# A minibinder for a DUF1844 protein

The target is a DUF1844 domain-containing protein from Actinomycetota. Its site runs from the N-terminal segment across helical surfaces that mix nonpolar side chains with polar and charged ones.

Target sequence: MAEGAVPTEQELLESLDRIGVADVLVQALATTASIGFRRVSADTRDLPQVRLAIEALRALEPVLRESGADEAVVRDLEQARMNLQLAYAKAVTEHEQQPSDDGV

Starting binder, 70 residues in three helices: SKELREKKILKFLLMILAYKYVLKKYPKNAEELMKIKDEYFIRPLESPDEEAEEVFQDFMEALRELAKNN

Predicted starting complex, target first:
């Protein structure tokens, strides 16, 4: 039985060869989604970055699915992308409805 | 340097493994674990390569604190 609830560095090193490309890709896409949600927010808005995040998630989700990644993980990423797309559409609509040069 | 970057990559891989292990063991704490992960997985992208060991140790300590409190 493993001592403590968290593996030691040595135990992690001994299991390093179990890490796959899918594991790394999942974390990269999760981080991408997190950045997307930050950039869709009004305070830190950068809509081109949100669009890039959406496109990356959409392009790479099939790669994850074909790699045998946990279906729950892929579904969570798909849900995050869908939520981000909805937020993006709303943000774009808000920008178009405000006169950008009026100082309103 | 090249050697420092390779160590940074290694430490990041170990963080992924530790996260997966702790998530399996504490599935009811997944939301708190995700907050910890989000905070510490961005750090390697923003940090100088020589700080990789400190980032790793801080992340592991955060995981240990979560486990101790649950």
């Amino acid at each position: 039985m493993a001592e403590g609830a968290v593996p030691t560095e040595q135990e992690l090193l001994e299991s390093l060869d179990r890490i796959g490309v899918a594991d790394v890709l999942v974390q990269a896409l999760a981080t991408t989604a997190s950045i997307g949600f930050r950039r869709v927010s009004a305070d830190t808005r950068d809509l081109p970055q949100v669009r890039l995040a959406i496109e990356a998630l959409r392009a790479l989700e099939p790669v994850l699915r074909e790699s045998g990644a946990d279906e729950a993980v892929v579904r969570d990423l798909e849900q995050a992308r869908m939520n981000l797309q909805l937020a993006y559409a709303k943000a774009v609509t808000e920008h178009e409805q405000q006169p950008s040069d009026d100082g309103v | 340097s090249k050697e420092l970057r390779e160590k940074k990559i290694l430490k990041f891989l170990l963080m992924i493994l530790a996260y997966k292990y702790v998530l399996k063991k504490y599935p009811k704490n997944a939301e708190e674990l995700m907050k910890i992960k989000d905070e510490y997985f961005i750090r390697p992208l923003e940090s100088p390569d020589e700080e990789a060991e400190e980032v790793f140790q801080d992340f592991m300590e955060a995981l240990r604190e979560l486990a101790k409190n649950n």

Every structure and shift in binding here comes from a computer model's assessment of each variant, not from measurement. Each round alters the baseline, the best design so far. Residues belong to the binder unless marked as the target's.

## Helix 1 and the target's N-terminal region

Round 1. What does Y26L+D38N do to the starting design?

Prediction: It scores far below the baseline. Tyr26, in a loop, rests against target Ala5, while Asp38 in helix 2 grazes target Ser34. The variant cannot be placed reliably on the target, and neither change can be blamed alone.

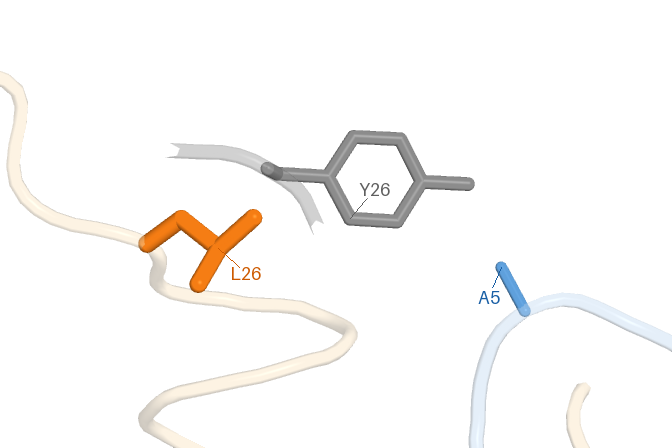
Y26L overlaid on the earlier pose near target Ala5, with the old side chain gray, the new one orange and the target blue. Each close-up shows one of several predicted models, with close polar atoms joined by dashes; only those that persist from model to model count as bonds in the text.

Round 2. How does L13A fare in helix 1?

Prediction: It is expected to reduce affinity sharply. Leu13 lies against target Leu16 and Ile19, and with alanine no dependable pose emerges. A lone methyl group probably leaves this hydrophobic patch poorly covered.

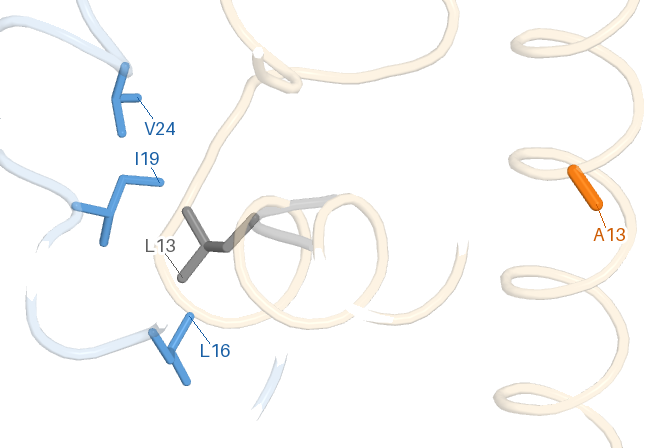
L13A overlaid on the earlier pose, with target Leu16, Ile19 and Val24.

Round 3. What follows from V22A+Q57M+A67R?

Prediction: The modelled interface deteriorates. Val22 in helix 1 meets target Val6; in helix 3, Gln57 brushes target Glu9, and Ala67 target Ala5 and Val6. Lost valine packing or crowding by arginine could be responsible, but the variant's placement is too uncertain to tell.

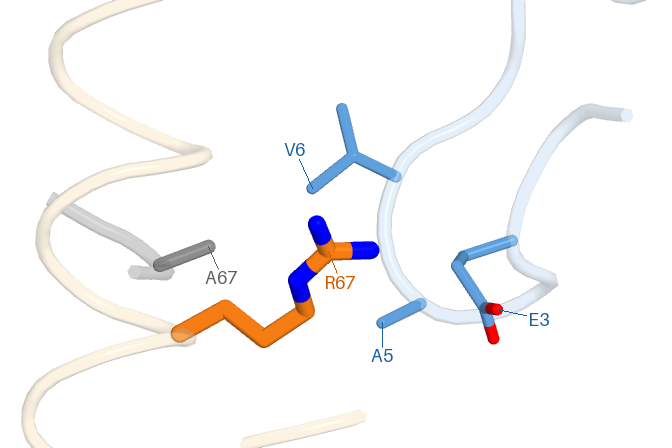
A67R beside target Glu3, Ala5 and Val6.

Round 4. Where does Y21H+P44Q stand?

Prediction: It scores above the baseline, and both changes carry forward. Histidine, like tyrosine, sets a flat ring against target Pro7, and neither residue at 44 has a lasting target contact. The contacts do not explain the gain, though removing a proline may steady helix 2.

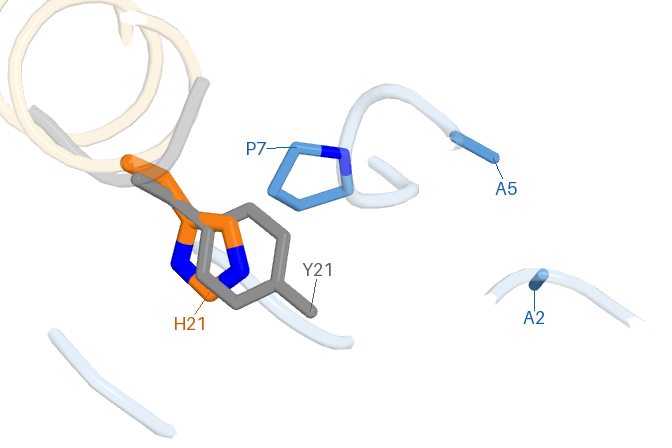
Y21H with target Ala2, Ala5 and Pro7.

Round 5. What is the effect of L13F+L14V+K25S, all in helix 1?

Prediction: A large loss of affinity is expected. In the baseline, Leu13 covers target Leu16 and Ile19, Leu14 covers target Glu9, Leu12 and Leu13, and Lys25 has no regular partner. The variant finds no convincing pose although both leucine replacements are nonpolar, which suggests that shape matters too.

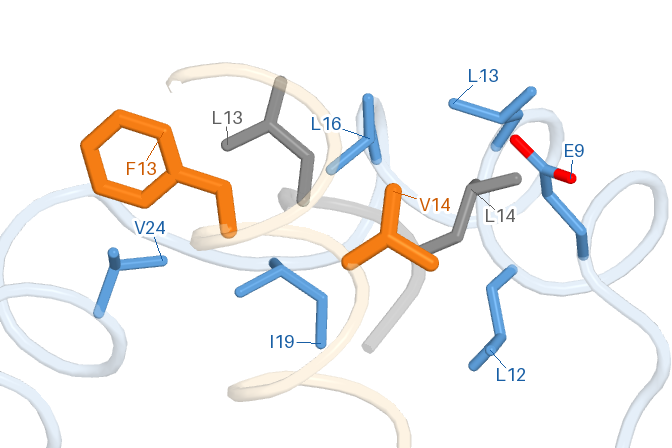
L14V and L13F facing target Leu12, Leu13, Leu16 and Ile19.

Round 6. How does L14F+R64V compare?

Prediction: It falls far below the baseline. Leu14 sits against target Glu9, Leu12 and Leu13, and Arg64 in helix 3 against target Val6; where their replacements land is uncertain. A rigid ring may crowd the first site, or valine may fall short of the second.

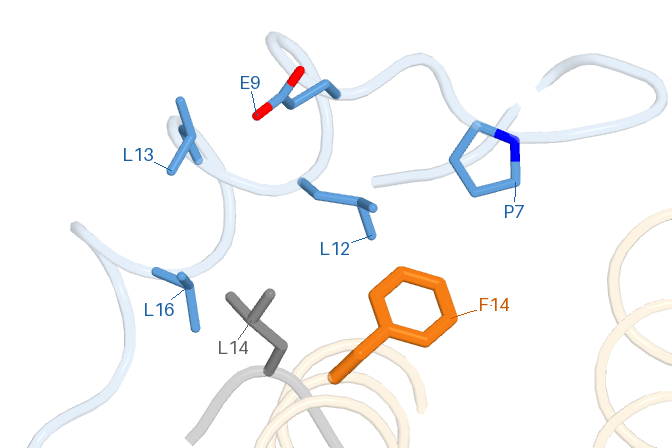
L14F among target Glu9, Leu12, Leu13 and Leu16.

Round 7. What about R64K alone?

Prediction: It scores about level with the baseline, so Arg64 stays. Both side chains lean on target Val6, and lysine's similarly long, positively charged chain probably does the same job.

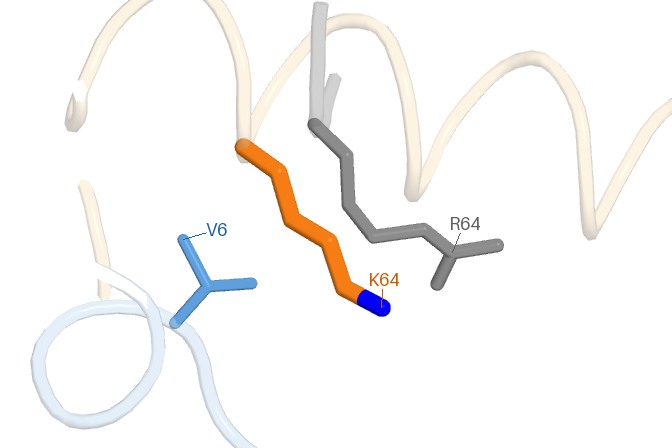
R64K next to target Val6.

## Around target Ser34 and Glu9

Round 8. What comes of K25D+D38N?

Prediction: The pair is expected to reduce affinity. Asp25 touches target Ala5, where Lys25 has no steady contact, and Asn38 keeps the hydrogen bond to target Ser34 while adding packing there. These contacts do not account for the decline. One possibility is that aspartate is unfavorable near the C-terminal end of helix 1.

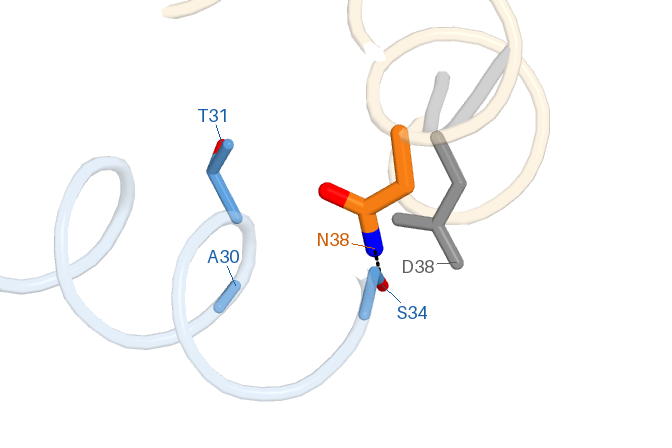
D38N with target Ala30, Thr31 and Ser34.

Round 9. How does the design respond to F56Q in helix 3?

Prediction: It scores below the baseline. Phe56 presses against target Glu9 and Leu12, whereas glutamine only skims that glutamate. Elsewhere, Ile42 loses target Arg38. A polar amide is probably a poor substitute for a broad nonpolar ring over the target's leucine.

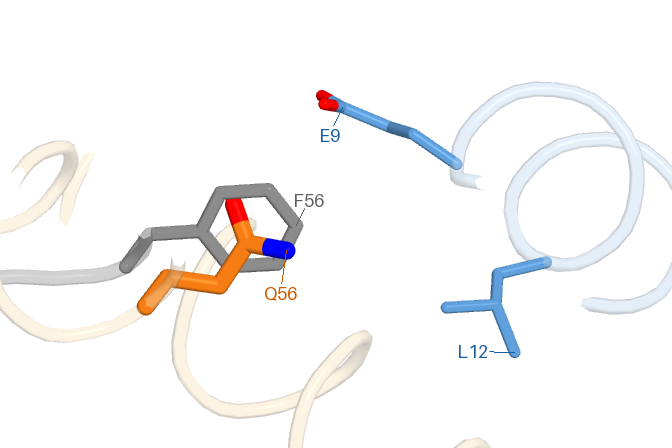
F56Q opposite target Glu9 and Leu12.

Round 10. What happens with K11L+I42A?

Prediction: The modelled interface deteriorates badly. Uncharged Leu11 gives up the salt bridge to target Glu9, and Ala42 in helix 2 keeps target Ile35 but loses target Arg38. Leu13, Leu14 and Phe41 gain packing while Tyr19 and Lys20 lose some. The missing charge pair, the shortened side chain or both could explain the drop.

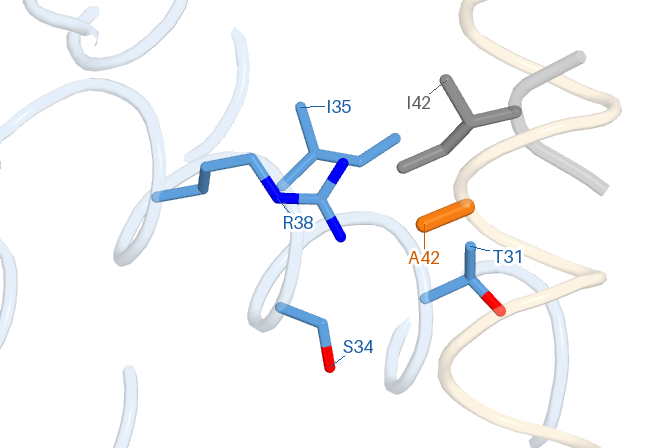
I42A near target Ser34, Ile35 and Arg38.

## The rim and outer surface

Round 11. What does F12W do in helix 1?

Prediction: It is expected to enhance affinity and joins the baseline. Phe12 has no persistent target contact, but Trp12 reaches target Val24. The larger indole ring probably buries more nonpolar surface, enough to outweigh the loss of Asp38's hydrogen bond to target Ser34.

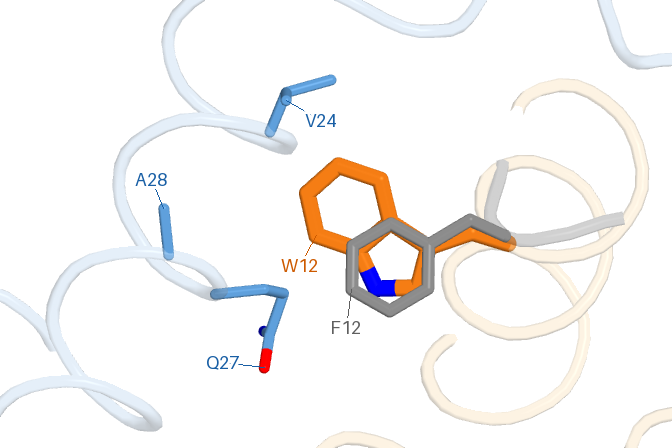
F12W beside target Val24, Gln27 and Ala28.

Round 12. Where does L4E+E31K+E51D, one change per helix, leave the design?

Prediction: It scores below the baseline. None of these positions engages the target steadily, before or after, so contacts offer no explanation. Altered helix stability or charge distribution might contribute.

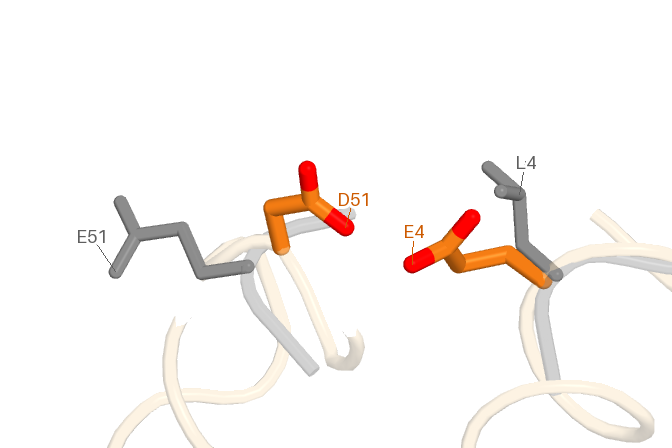
L4E and E51D, with no target residue near enough to draw.

Round 13. How does H21W+L23K+M34F fare?

Prediction: The modelled interface improves, and all three changes are kept. Trp21 retains histidine's contact with target Pro7, while positions 23 and 34 remain without a regular target partner. Leu17 adds target Ser15, and Asp38 regains its hydrogen bond to target Ser34. A broad aromatic face often suits proline, but tryptophan's share of the gain is not isolated.

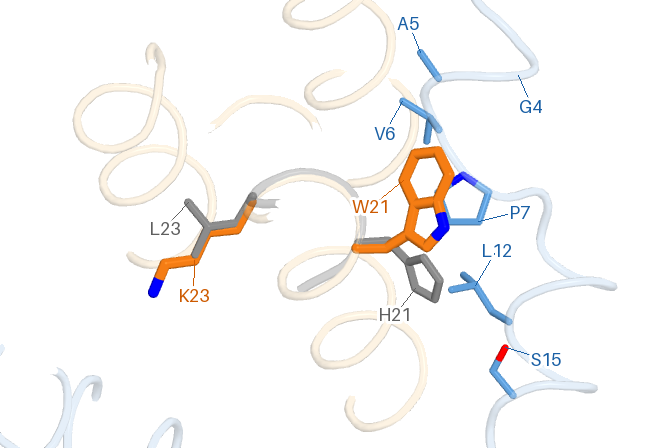
H21W and L23K with target Val6, Pro7, Leu12 and Ser15.

## Helices 1 and 2 against the target's helices

Round 14. What follows from W21T+I42M?

Prediction: Expected affinity drops steeply. Thr21 still touches target Pro7, and Met42 settles on target Ile35, whereas Ile42 now only grazes target Thr31, Ser34 and Arg38. Despite some new packing elsewhere, Lys11 loses its salt bridge, Leu13 loses target Leu16, and Ile16 loses target Ile19. Together, the changes may shift how helix 1 sits.

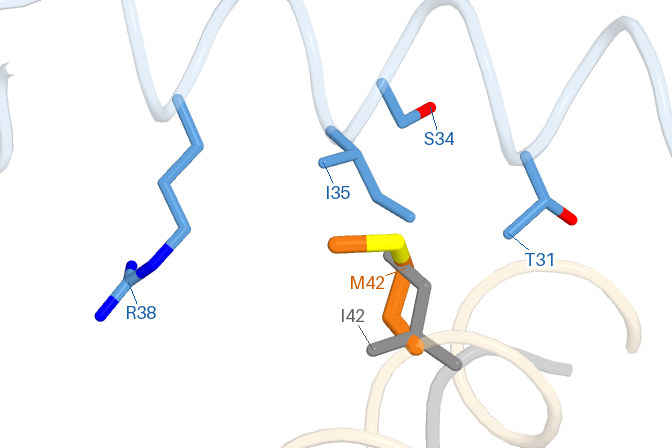
I42M among target Thr31, Ser34, Ile35 and Arg38.

Round 15. What is the result of L10F+K11P+F41L?

Prediction: The variant scores far below the baseline. Phe10 keeps target Leu13 and adds target Leu16, while position 41 trades target Gln27 for target Thr31. Pro11 loses the salt bridge to target Glu9 and may distort helix 1, since proline lacks a backbone NH. Trp21 and Phe34 gain contacts, but Ile16 parts from target Ile19 and Val24. No single cause can be assigned.

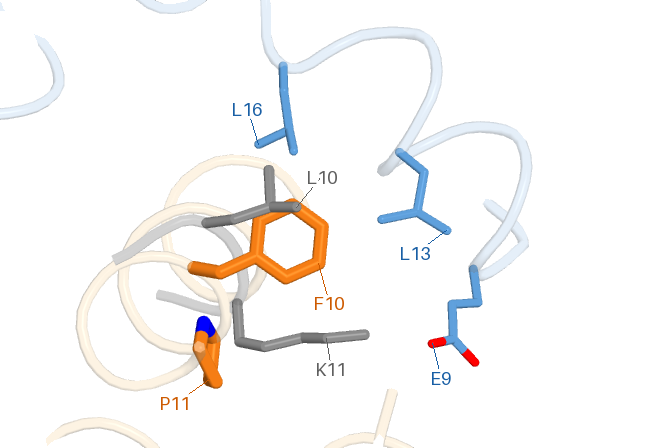
L10F and K11P facing target Glu9, Leu13 and Leu16.

Round 16. What about I42F alone?

Prediction: The modelled interface deteriorates markedly. Phe42 lies against target Arg38, replacing isoleucine's light contacts with target Thr31, Ser34 and Arg38. That exchange does not explain so large a loss. Isoleucine's compact, branched shape may fit best, consistent with the alanine and methionine variants, although those carry other changes.

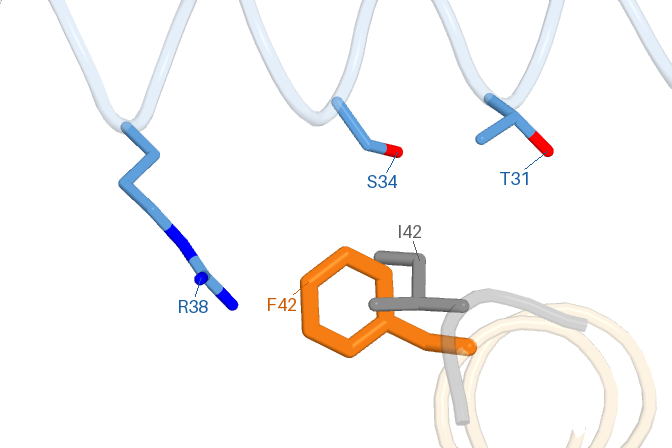
I42F near target Thr31, Ser34 and Arg38.

Round 17. How does L13V+A18S+D38G compare?

Prediction: It is expected to reduce affinity greatly. Val13 loses target Ile19 and scarcely reaches target Leu16, Ser18 keeps alanine's contact with target Leu12, and Gly38 drops the hydrogen bond to target Ser34. Trp12, Ile16 and Leu17 also lose packing, though Leu14 gains some. Shortening Leu13 plausibly contributes, as in round 2, and glycine may loosen helix 2.

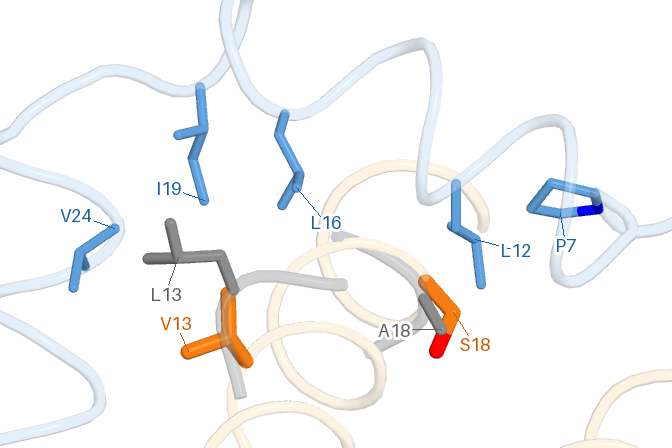
L13V and A18S with target Leu12, Leu16 and Ile19.

## The whole interface

The best design comes from round 13. It carries F12W+Y21W+L23K+M34F+P44Q and scores far above the start.

Final sequence: SKELREKKILKWLLMILAYKWVKKKYPKNAEELFKIKDEYFIRQLESPDEEAEEVFQDFMEALRELAKNN

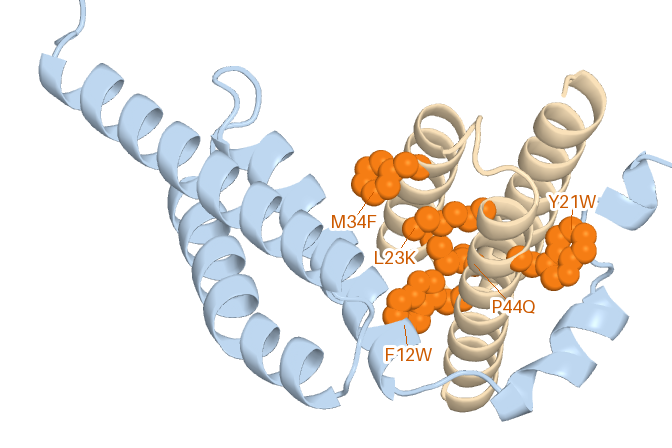
The final complex, with the target pale blue, the binder pale orange and side chains that differ from the start as orange spheres.

The predictions favor a nonpolar face on helix 1, where Leu13, Leu14, Ile16 and Leu17 cover target Leu12, Leu13, Leu16 and Ile19. Around it they favor aromatic rings: Trp12 on target Val24, Phe56 on target Leu12 and, less certainly, Trp21 on target Pro7. Position 42 does best as isoleucine, and position 64 accepts arginine or lysine.

The best model also pairs Lys11 with target Glu9, Lys20 with target Asp23, Glu46 with target Arg38, and Asp38 with target Ser34, though none of these polar links is tested alone. The clearest things to avoid are shrinking Leu13, making position 56 polar and putting phenylalanine at 42. Combined changes also argue, more tentatively, against reshaping Leu14, removing Lys11's charge, or placing proline or glycine in the contacting helices.